# Shaping a nanobody for a Bacteroidaceae redoxin domain-containing protein

The surface that this nanobody covered on its target, a redoxin domain-containing protein from Bacteroidaceae, was built from helix, loop and strand residues. Aromatic and aliphatic side chains formed a hydrophobic patch there, alongside glutamines and glutamates.

Target sequence: MKKYLCLMTFACLFSLIASGQEVIKMDRAMFLDKVFDYTQSQTWKYKGELPAIIDLYADWCGPCRRMAPVMQELAKEYAGKIVIYKINVDKEQELAALFGATSIPLFVLIPKEGEPQLIKGAADKALYVKAIEDFLLK

Starting nanobody: QVQLVESGGGLVQPGGSLRLSCAASGFSIFVSPMTWVRQAPGKGPEWIAVIYMFGVEPRTDSTKGRFTISRDNAKNTLYLQMTSLKPEDTALYYCAKLGPFSGEIEYRGPGTQVTVSS

Predicted starting complex, target first:
């Protein structure tokens, strides 16, 4: 009886982890490690195993706050298929400048191979789903 | 040992085209914000556009639709493609590397002269 409870709990935990993937806070050190080390290379080469979205935001940005739950939903829905990061532009000014985040939110869509694409500003969830399906997962 | 060297300027008739080049060394133009700036006699500097890692931000309306900033990362070279040139486009054109924090010019080249005249 207790064996089945442990197995069900373990299976539920794995399912929750996979379906509960969170948006990951990213600083400069993590960007260099996970995405692209621009201190070592002059040629774009994404380091990650999964396609990624980077959400460039600020705490004072109303549209950014509205998009945060959308990014959380997408992180859960695409767990194991993409990774979603967020970068606070007030804390990571060097990273923000590299992407030209003069207007936020800015979303950087990073495919497994090839160069990123940018989505500027807030939009409906359907736009991001289409970008994930047609660009990141294609 | 940052160095920027412009070329491709010269005398051109109104309506003509030129492509300016900016050969960069000592840093990567891919990861550094870059710009083309022009300065005509008796006028202040005019920023044409800024190119970032994955995007372009136009800075002036006067060249809209006529000038295109681009780069070749393999050659570490920035370009300005100019079309439909007018006498008002006569200026010294220089490329510049921007500071990632300040957005201000850290380094610039000596420039290349563009003269649009009959």
């Amino acid at each position: 009886m207790k064996k089945y409870l442990c197995l069900m709990t373990f299976a539920c935990l794995f399912s929750l982890i996979a379906s509960g993937q969170e948006v990951i806070k990213m600083d400069r050190a993590m960007f260099l490690d996970k995405v692209f080390d621009y201190t070592q290379s002059q040629t774009w080469k994404y380091k990650g195993e999964l396609p990624a979205i980077i959400d460039l935001y600020a705490d004072w940005c109303g549209p950014c706050r509205r998009m945060a739950p959308v990014m959380q939903e997408l992180a859960k829905e695409y767990a194991g298929k993409i990774v979603i990061y967020k970068i606070n532009v007030d804390k990571e000014q060097e990273l923000a400048a590299l992407f030209g985040a003069t207007s936020i939110p800015l979303f950087v869509l990073i495919p497994k191979e090839g160069e990123p694409q940018l989505i500027k500003g807030a939009a409906d969830k359907a736009l991001y789903v289409k970008a994930i399906e047609d660009f990141l997962l294609k | 040992q940052v160095q920027l060297v412009e070329s491709g300027g010269g005398l051109v008739q109104p309506g003509g085209s030129l492509r300016l080049s900016c050969a960069a060394s000592g840093f990567s133009i891919f990861v550094s914000p870059m710009t083309w700036v022009r300065q005509a006699p008796g006028k202040g500097p005019e920023w044409i556009a800024v190119i970032y890692m994955f995007g372009v931000e136009p800075r002036t309306d006067s060249t809209k639709g006529r000038f295109t900033i681009s780069r070749d990362n393999a050659k570490n070279t920035l370009y300005l493609q100019m079309t439909s040139l007018k006498p008002e486009d006569t200026a010294l054109y220089y490329c510049a590397k921007l500071g990632p924090f300040s957005g201000e010019i850290e380094y610039r080249g000596p420039g290349t002269q563009v003269t649009v005249s009959s």

Residues are numbered sequentially along each chain, without an antibody scheme. All structures and binding outcomes described here came from computation, and none was measured.

At the start, the binder's CDR1 lay against target Phe36, Gln42 and Trp44. CDR2 covered target Leu98, Phe99 and Gly100 and extended to Trp44, Glu115 and Pro116, while CDR3 met target Gln93 and Glu94 on a helix. Each step was compared with the parent sequence, meaning the best design up to that point.

## 1. F30L and F54Y

Combining F30L in CDR1 with F54Y in CDR2 reduced predicted binding. Binder Phe30 had rested on target Phe36 and Trp44, and binder Phe54 on target Trp44, Phe99, Glu115 and Pro116. The variant could not be placed reliably. Losing one ring or adding a hydroxyl to the other may have disturbed this largely nonpolar packing.

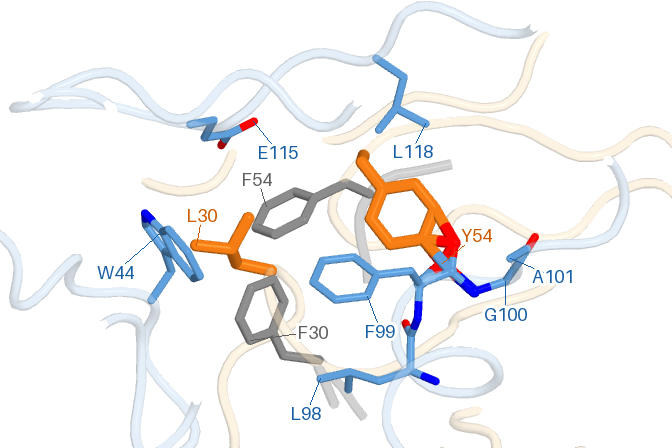
F30L and F54Y are shown near target Trp44 and Phe99, with old side chains gray, new ones orange and target residues blue. In every panel, a dashed line is a polar contact in that particular model; only those that persist from model to model count as bonds in the text.

## 2. S28T and V31F

The CDR1 changes S28T and V31F were predicted to destabilize the complex. Binder Ser28 had lain against target Gln42, while binder Val31 had grazed target Tyr38 and Leu98. No dependable pose emerged. Phenylalanine may have been too bulky for the space, although it was never tried there alone.

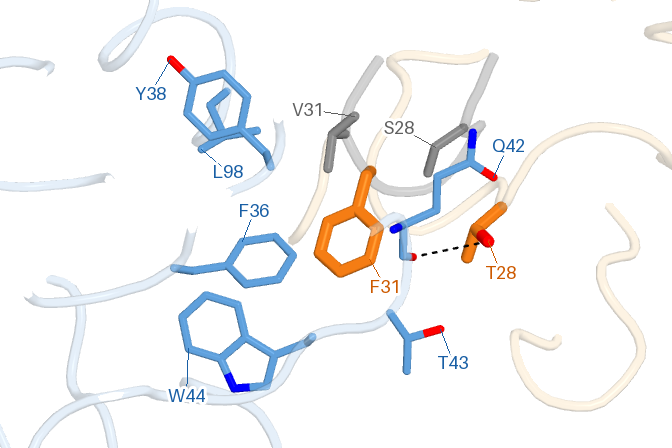
S28T and V31F appear with target Phe36, Tyr38, Gln42 and Leu98.

## 3. Y52S

With Y52S in CDR2, predicted affinity was lower. The tyrosine had covered target Phe99 and Gly100, and the serine variant's position was uncertain. Glycine leaves its backbone accessible to a flat ring, and serine was probably too short to replace that contact.

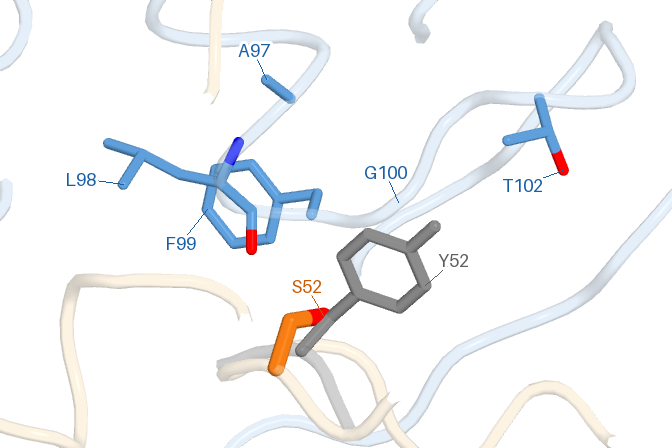
Y52S is laid onto the parent's pose beside target Phe99 and Gly100.

## 4. F54L

F54L alone gave weaker predicted binding. The binder's ring had sat among target Trp44, Phe99, Glu115 and Pro116, whereas leucine yielded no convincing arrangement. Since leucine is also nonpolar, this site seemed to need the size or flatness of phenylalanine as well.

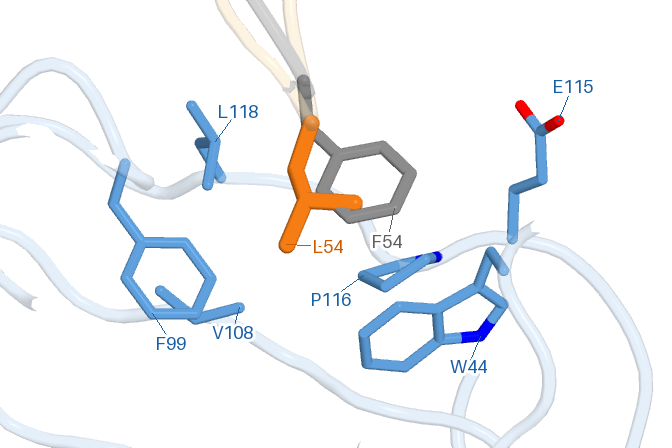
F54L is shown among target Trp44, Phe99, Glu115 and Pro116.

## 5. F54Q

The F54Q variant was expected to be a weaker binder. Its contacts could not be assigned with confidence. Replacing the ring beside target Trp44 and Phe99 with an amide would plausibly sacrifice packing and bury a group that needs hydrogen bonds.

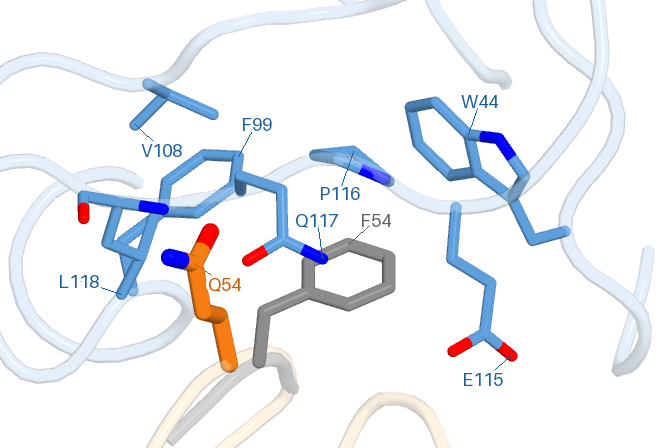
F54Q is overlaid on the parent's pose near target Trp44, Phe99 and Pro116.

## 6. P33M and M53W

Predicted binding was reduced by P33M in CDR1 together with M53W in CDR2. Binder Pro33 had only brushed target Ala97, while binder Met53 had leaned on target Leu98 and shared a backbone hydrogen bond with it. The variant had no trustworthy placement. Tryptophan's bulk may have pushed the backbones apart, or losing proline may have loosened CDR1.

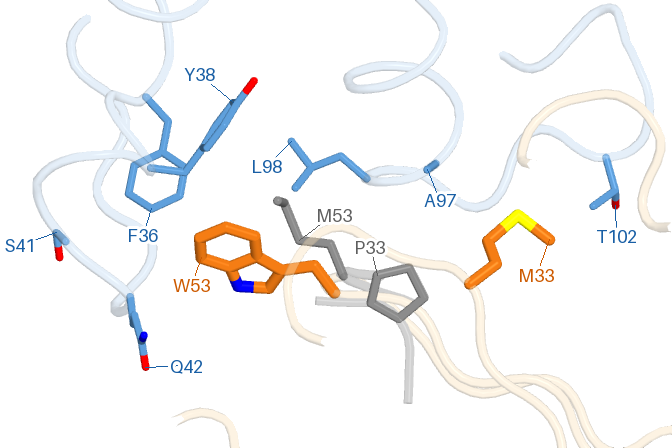
P33M and M53W are drawn with target Phe36, Tyr38, Ala97 and Leu98.

## 7. F27Y and F54Y

Pairing F27Y in CDR1 with F54Y lowered predicted affinity, and the binding geometry was unresolved. Binder Phe27 had made no lasting target contact, so the added hydroxyl at binder position 54, near target Phe99, seemed the likelier cause. An effect of binder Tyr27 on loop shape could not be excluded. The starting design was still the parent sequence.

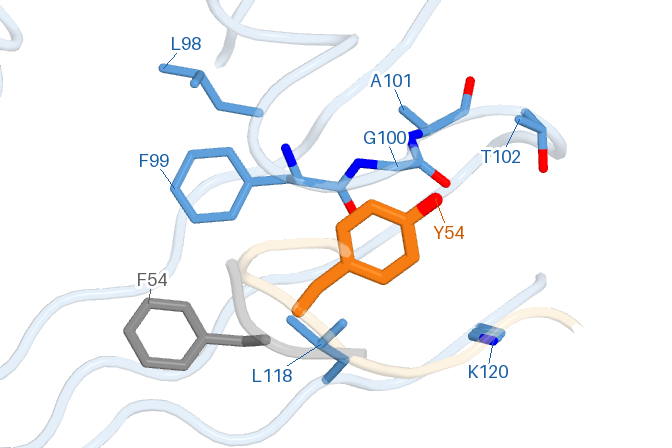
F54Y is laid onto the parent's pose near target Phe99, Gly100 and Leu118.

## 8. G55S

G55S in CDR2 was predicted to stabilize the complex and entered the parent sequence. Glycine had made no consistent contact, whereas serine lightly touched target Phe99 and Leu118. A small side chain may have filled space at the edge of the patch or made the loop less flexible.

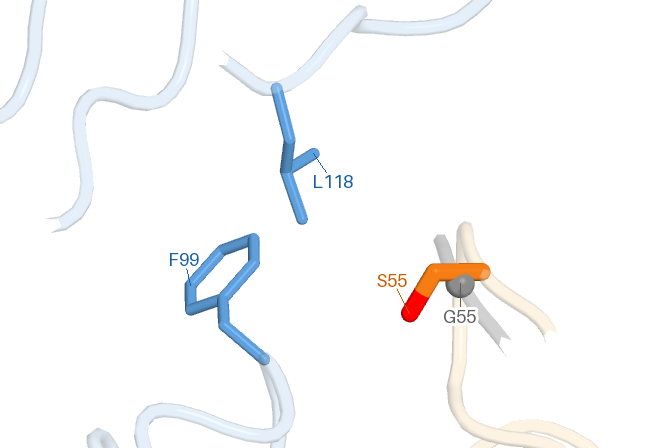
G55S is shown beside target Phe99 and Leu118.

## 9. E57D and F101L

Predicted binding was essentially unchanged by E57D in CDR2 with F101L in CDR3, and neither was kept. Either acid at binder position 57 just reached target Thr102. Binder Phe101 had rested on target Gln93, and leucine met both Gln93 and Glu94, suggesting that this polar stretch did not require a ring.

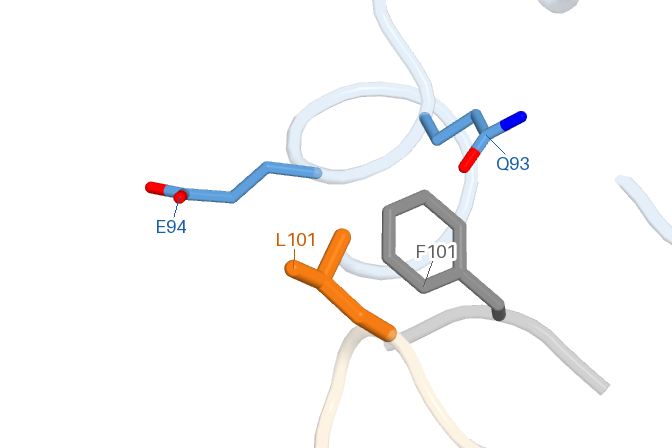
F101L appears with target Gln93 and Glu94.

## 10. S28T

S28T alone left predicted affinity about the same and was not carried forward. Threonine lay against target Gln42 as serine had, and a hydrogen bond appeared between binder Glu57 and target Thr102 without evident benefit. This tolerance pointed to V31F as the likelier problem in step 2, although the parent sequence had changed since then.

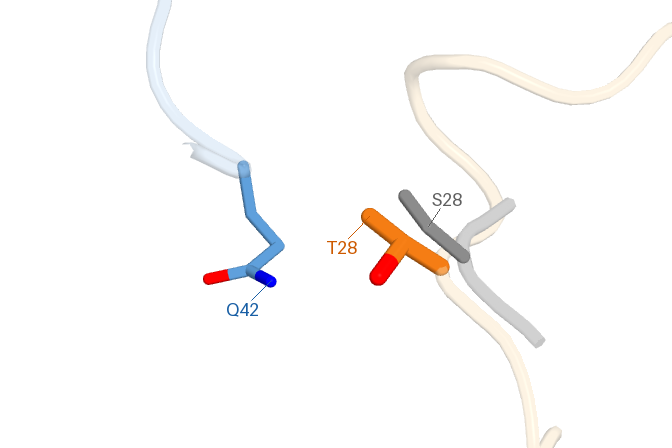
S28T is shown next to target Gln42.

## 11. Y52Q and F54V

With Y52Q and F54V, predicted binding was much weaker. The binder lost both the ring over target Phe99 and Gly100 and the ring among target Trp44, Phe99, Glu115 and Pro116, and no reliable pose remained. A flexible amide and a short branched side chain probably could not cover the same surface.

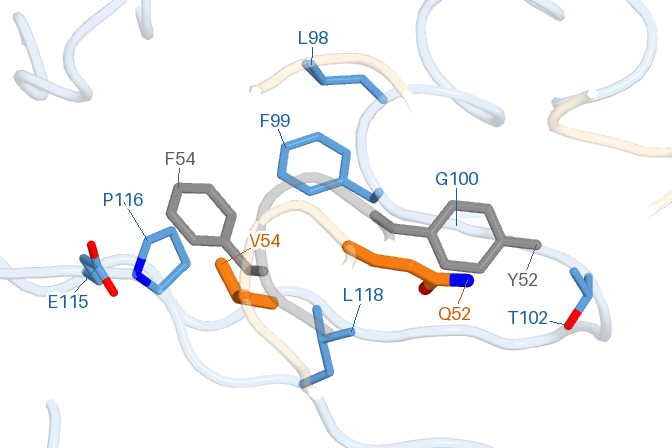
Y52Q and F54V are drawn with target Phe99, Gly100, Glu115 and Pro116.

## 12. P100R and G103L

The CDR3 changes P100R and G103L improved predicted binding, and both were carried forward. Binder Pro100 had skimmed target Gln93, Glu94 and Ala97, whereas arginine settled against Glu94. Binder Leu103 rested on target Ala97, where glycine had offered no regular contact. Opposite charges and added nonpolar packing could each have helped, but this step did not separate them.

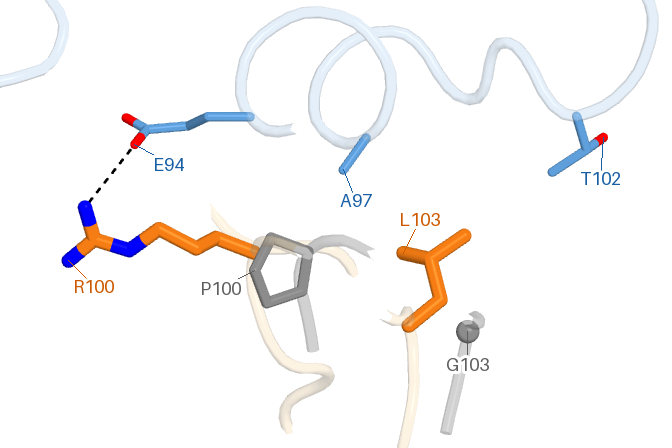
P100R and G103L appear with target Glu94, Ala97 and Thr102.

## 13. S28N and F54L

S28N with F54L was predicted to destabilize the complex severely. The parent's contacts, from binder Ser28 to target Gln42 and from binder Phe54 to the patch around target Trp44 and Phe99, gave way to an uncertain pose. F54L had been unfavorable alone and probably contributed again, while the effect of asparagine remained unknown.

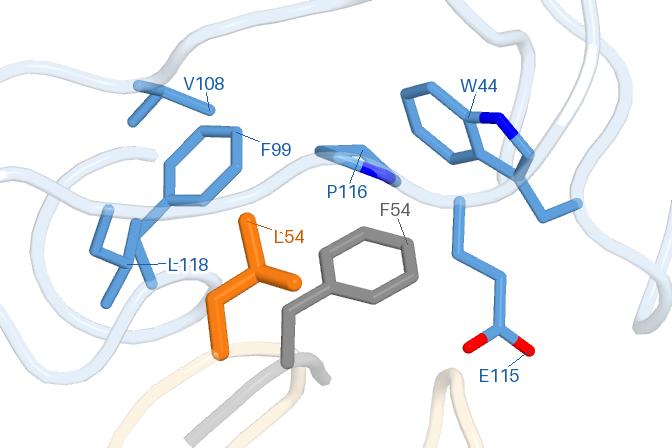
F54L is shown near target Trp44, Phe99, Pro116 and Leu118.

## 14. R100L

Predicted affinity was higher with R100L, which joined the parent sequence. Arginine had lain against target Glu94 only, while leucine kept that contact and added target Ala97 and Leu98. Covering the nonpolar face of the helix was apparently worth more than placing a positive charge near the glutamate.

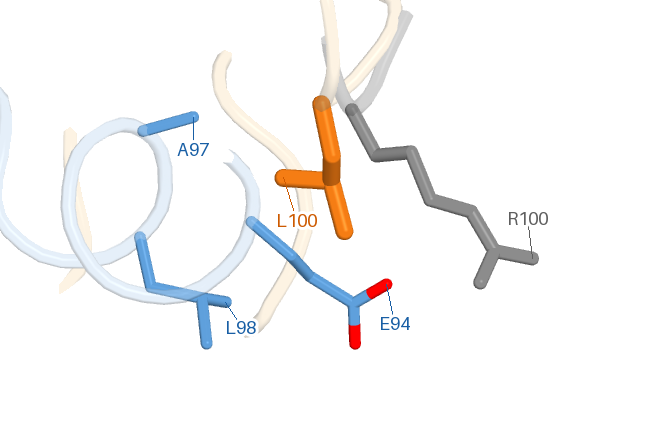
R100L is drawn with target Glu94, Ala97 and Leu98.

## 15. F54V and F101S

The variant with F54V and F101S was expected to be a much weaker binder and was discarded. Binder Val54 met target Pro116 and Leu118 but lost the ring's contacts with Trp44, Phe99 and Glu115. Binder Phe101 had rested on target Gln93, whereas serine merely grazed Glu94.

Elsewhere, binder Phe30 left target Phe36, and binder Glu57 lost the hydrogen bond to target Thr102 that the parent now had. Binder Met53 gained contact with target Trp44, and binder Asn73 formed a hydrogen bond to target Glu115. The interface seemed to have shifted around the smaller side chains without making up for the missing rings.

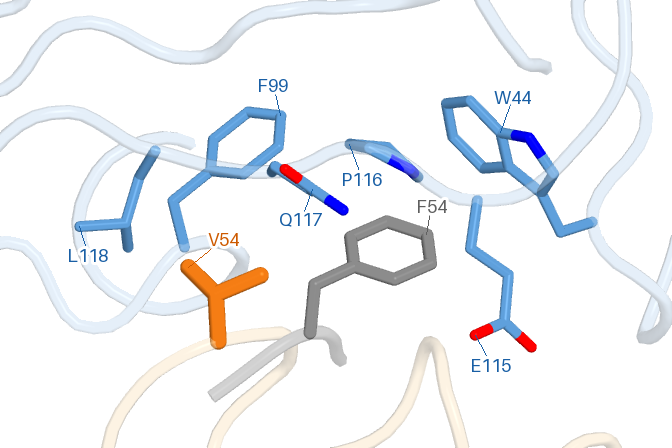
F54V appears among target Trp44, Phe99, Pro116 and Leu118.

## 16. G99S and S102N

G99S and S102N in CDR3 gave stronger predicted binding, and both were kept. Neither position had a persistent target contact before or after, so the contacts did not explain the result. An effect on the shape or stiffness of the loop was possible.

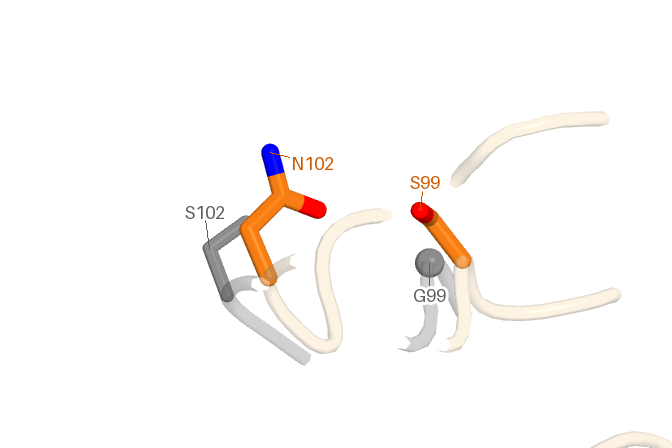
G99S and S102N are shown with no target residue close enough to be drawn.

## What this target wanted from a binder

The best design came from step 16 and carried G55S, G99S, P100L, S102N and G103L. Its modelled interface was confident, and it was expected to be a much stronger binder than the starting nanobody.

Final nanobody: QVQLVESGGGLVQPGGSLRLSCAASGFSIFVSPMTWVRQAPGKGPEWIAVIYMFSVEPRTDSTKGRFTISRDNAKNTLYLQMTSLKPEDTALYYCAKLSLFNLEIEYRGPGTQVTVSS

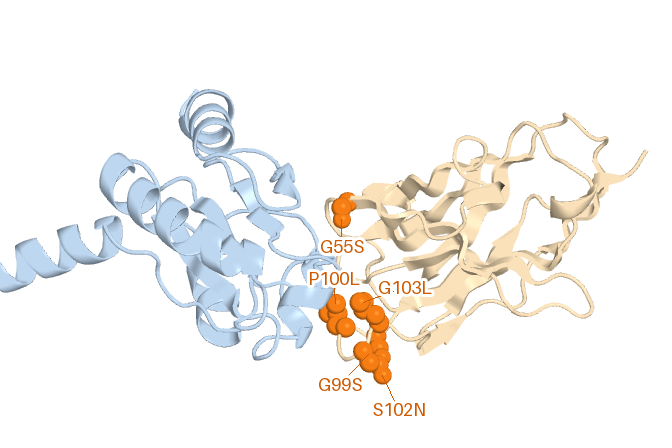
The whole final complex is shown with the target pale blue, the binder pale orange and the side chains that differ from the start as orange spheres.

The predictions favored an aromatic core in CDR2, with binder Phe54 among target Trp44, Phe99, Glu115 and Pro116, and binder Tyr52 over target Phe99 and Gly100. Every variant that replaced either ring had lower predicted affinity. Binder Met53 on target Leu98 and Phe99, binder Phe30 on target Phe36 and Trp44, and binder Val31 on target Phe36 and Tyr38 extended this nonpolar packing, though none was changed alone.

Along the helix, the predictions favored aliphatic side chains, with binder Leu100 on target Glu94, Ala97 and Leu98 in preference to arginine, accompanied by binder Leu103 on target Ala97. At the edges they favored serine over glycine at binder position 55, accepted serine or threonine at 28, and tolerated aspartate at 57 together with leucine at 101. Binder Ser99 and Asn102 were favored as a pair, for reasons the contacts did not reveal.

The predictions argued against smaller or more polar replacements for the two CDR2 rings and, less certainly, against bulky aromatics at binder positions 31 and 53.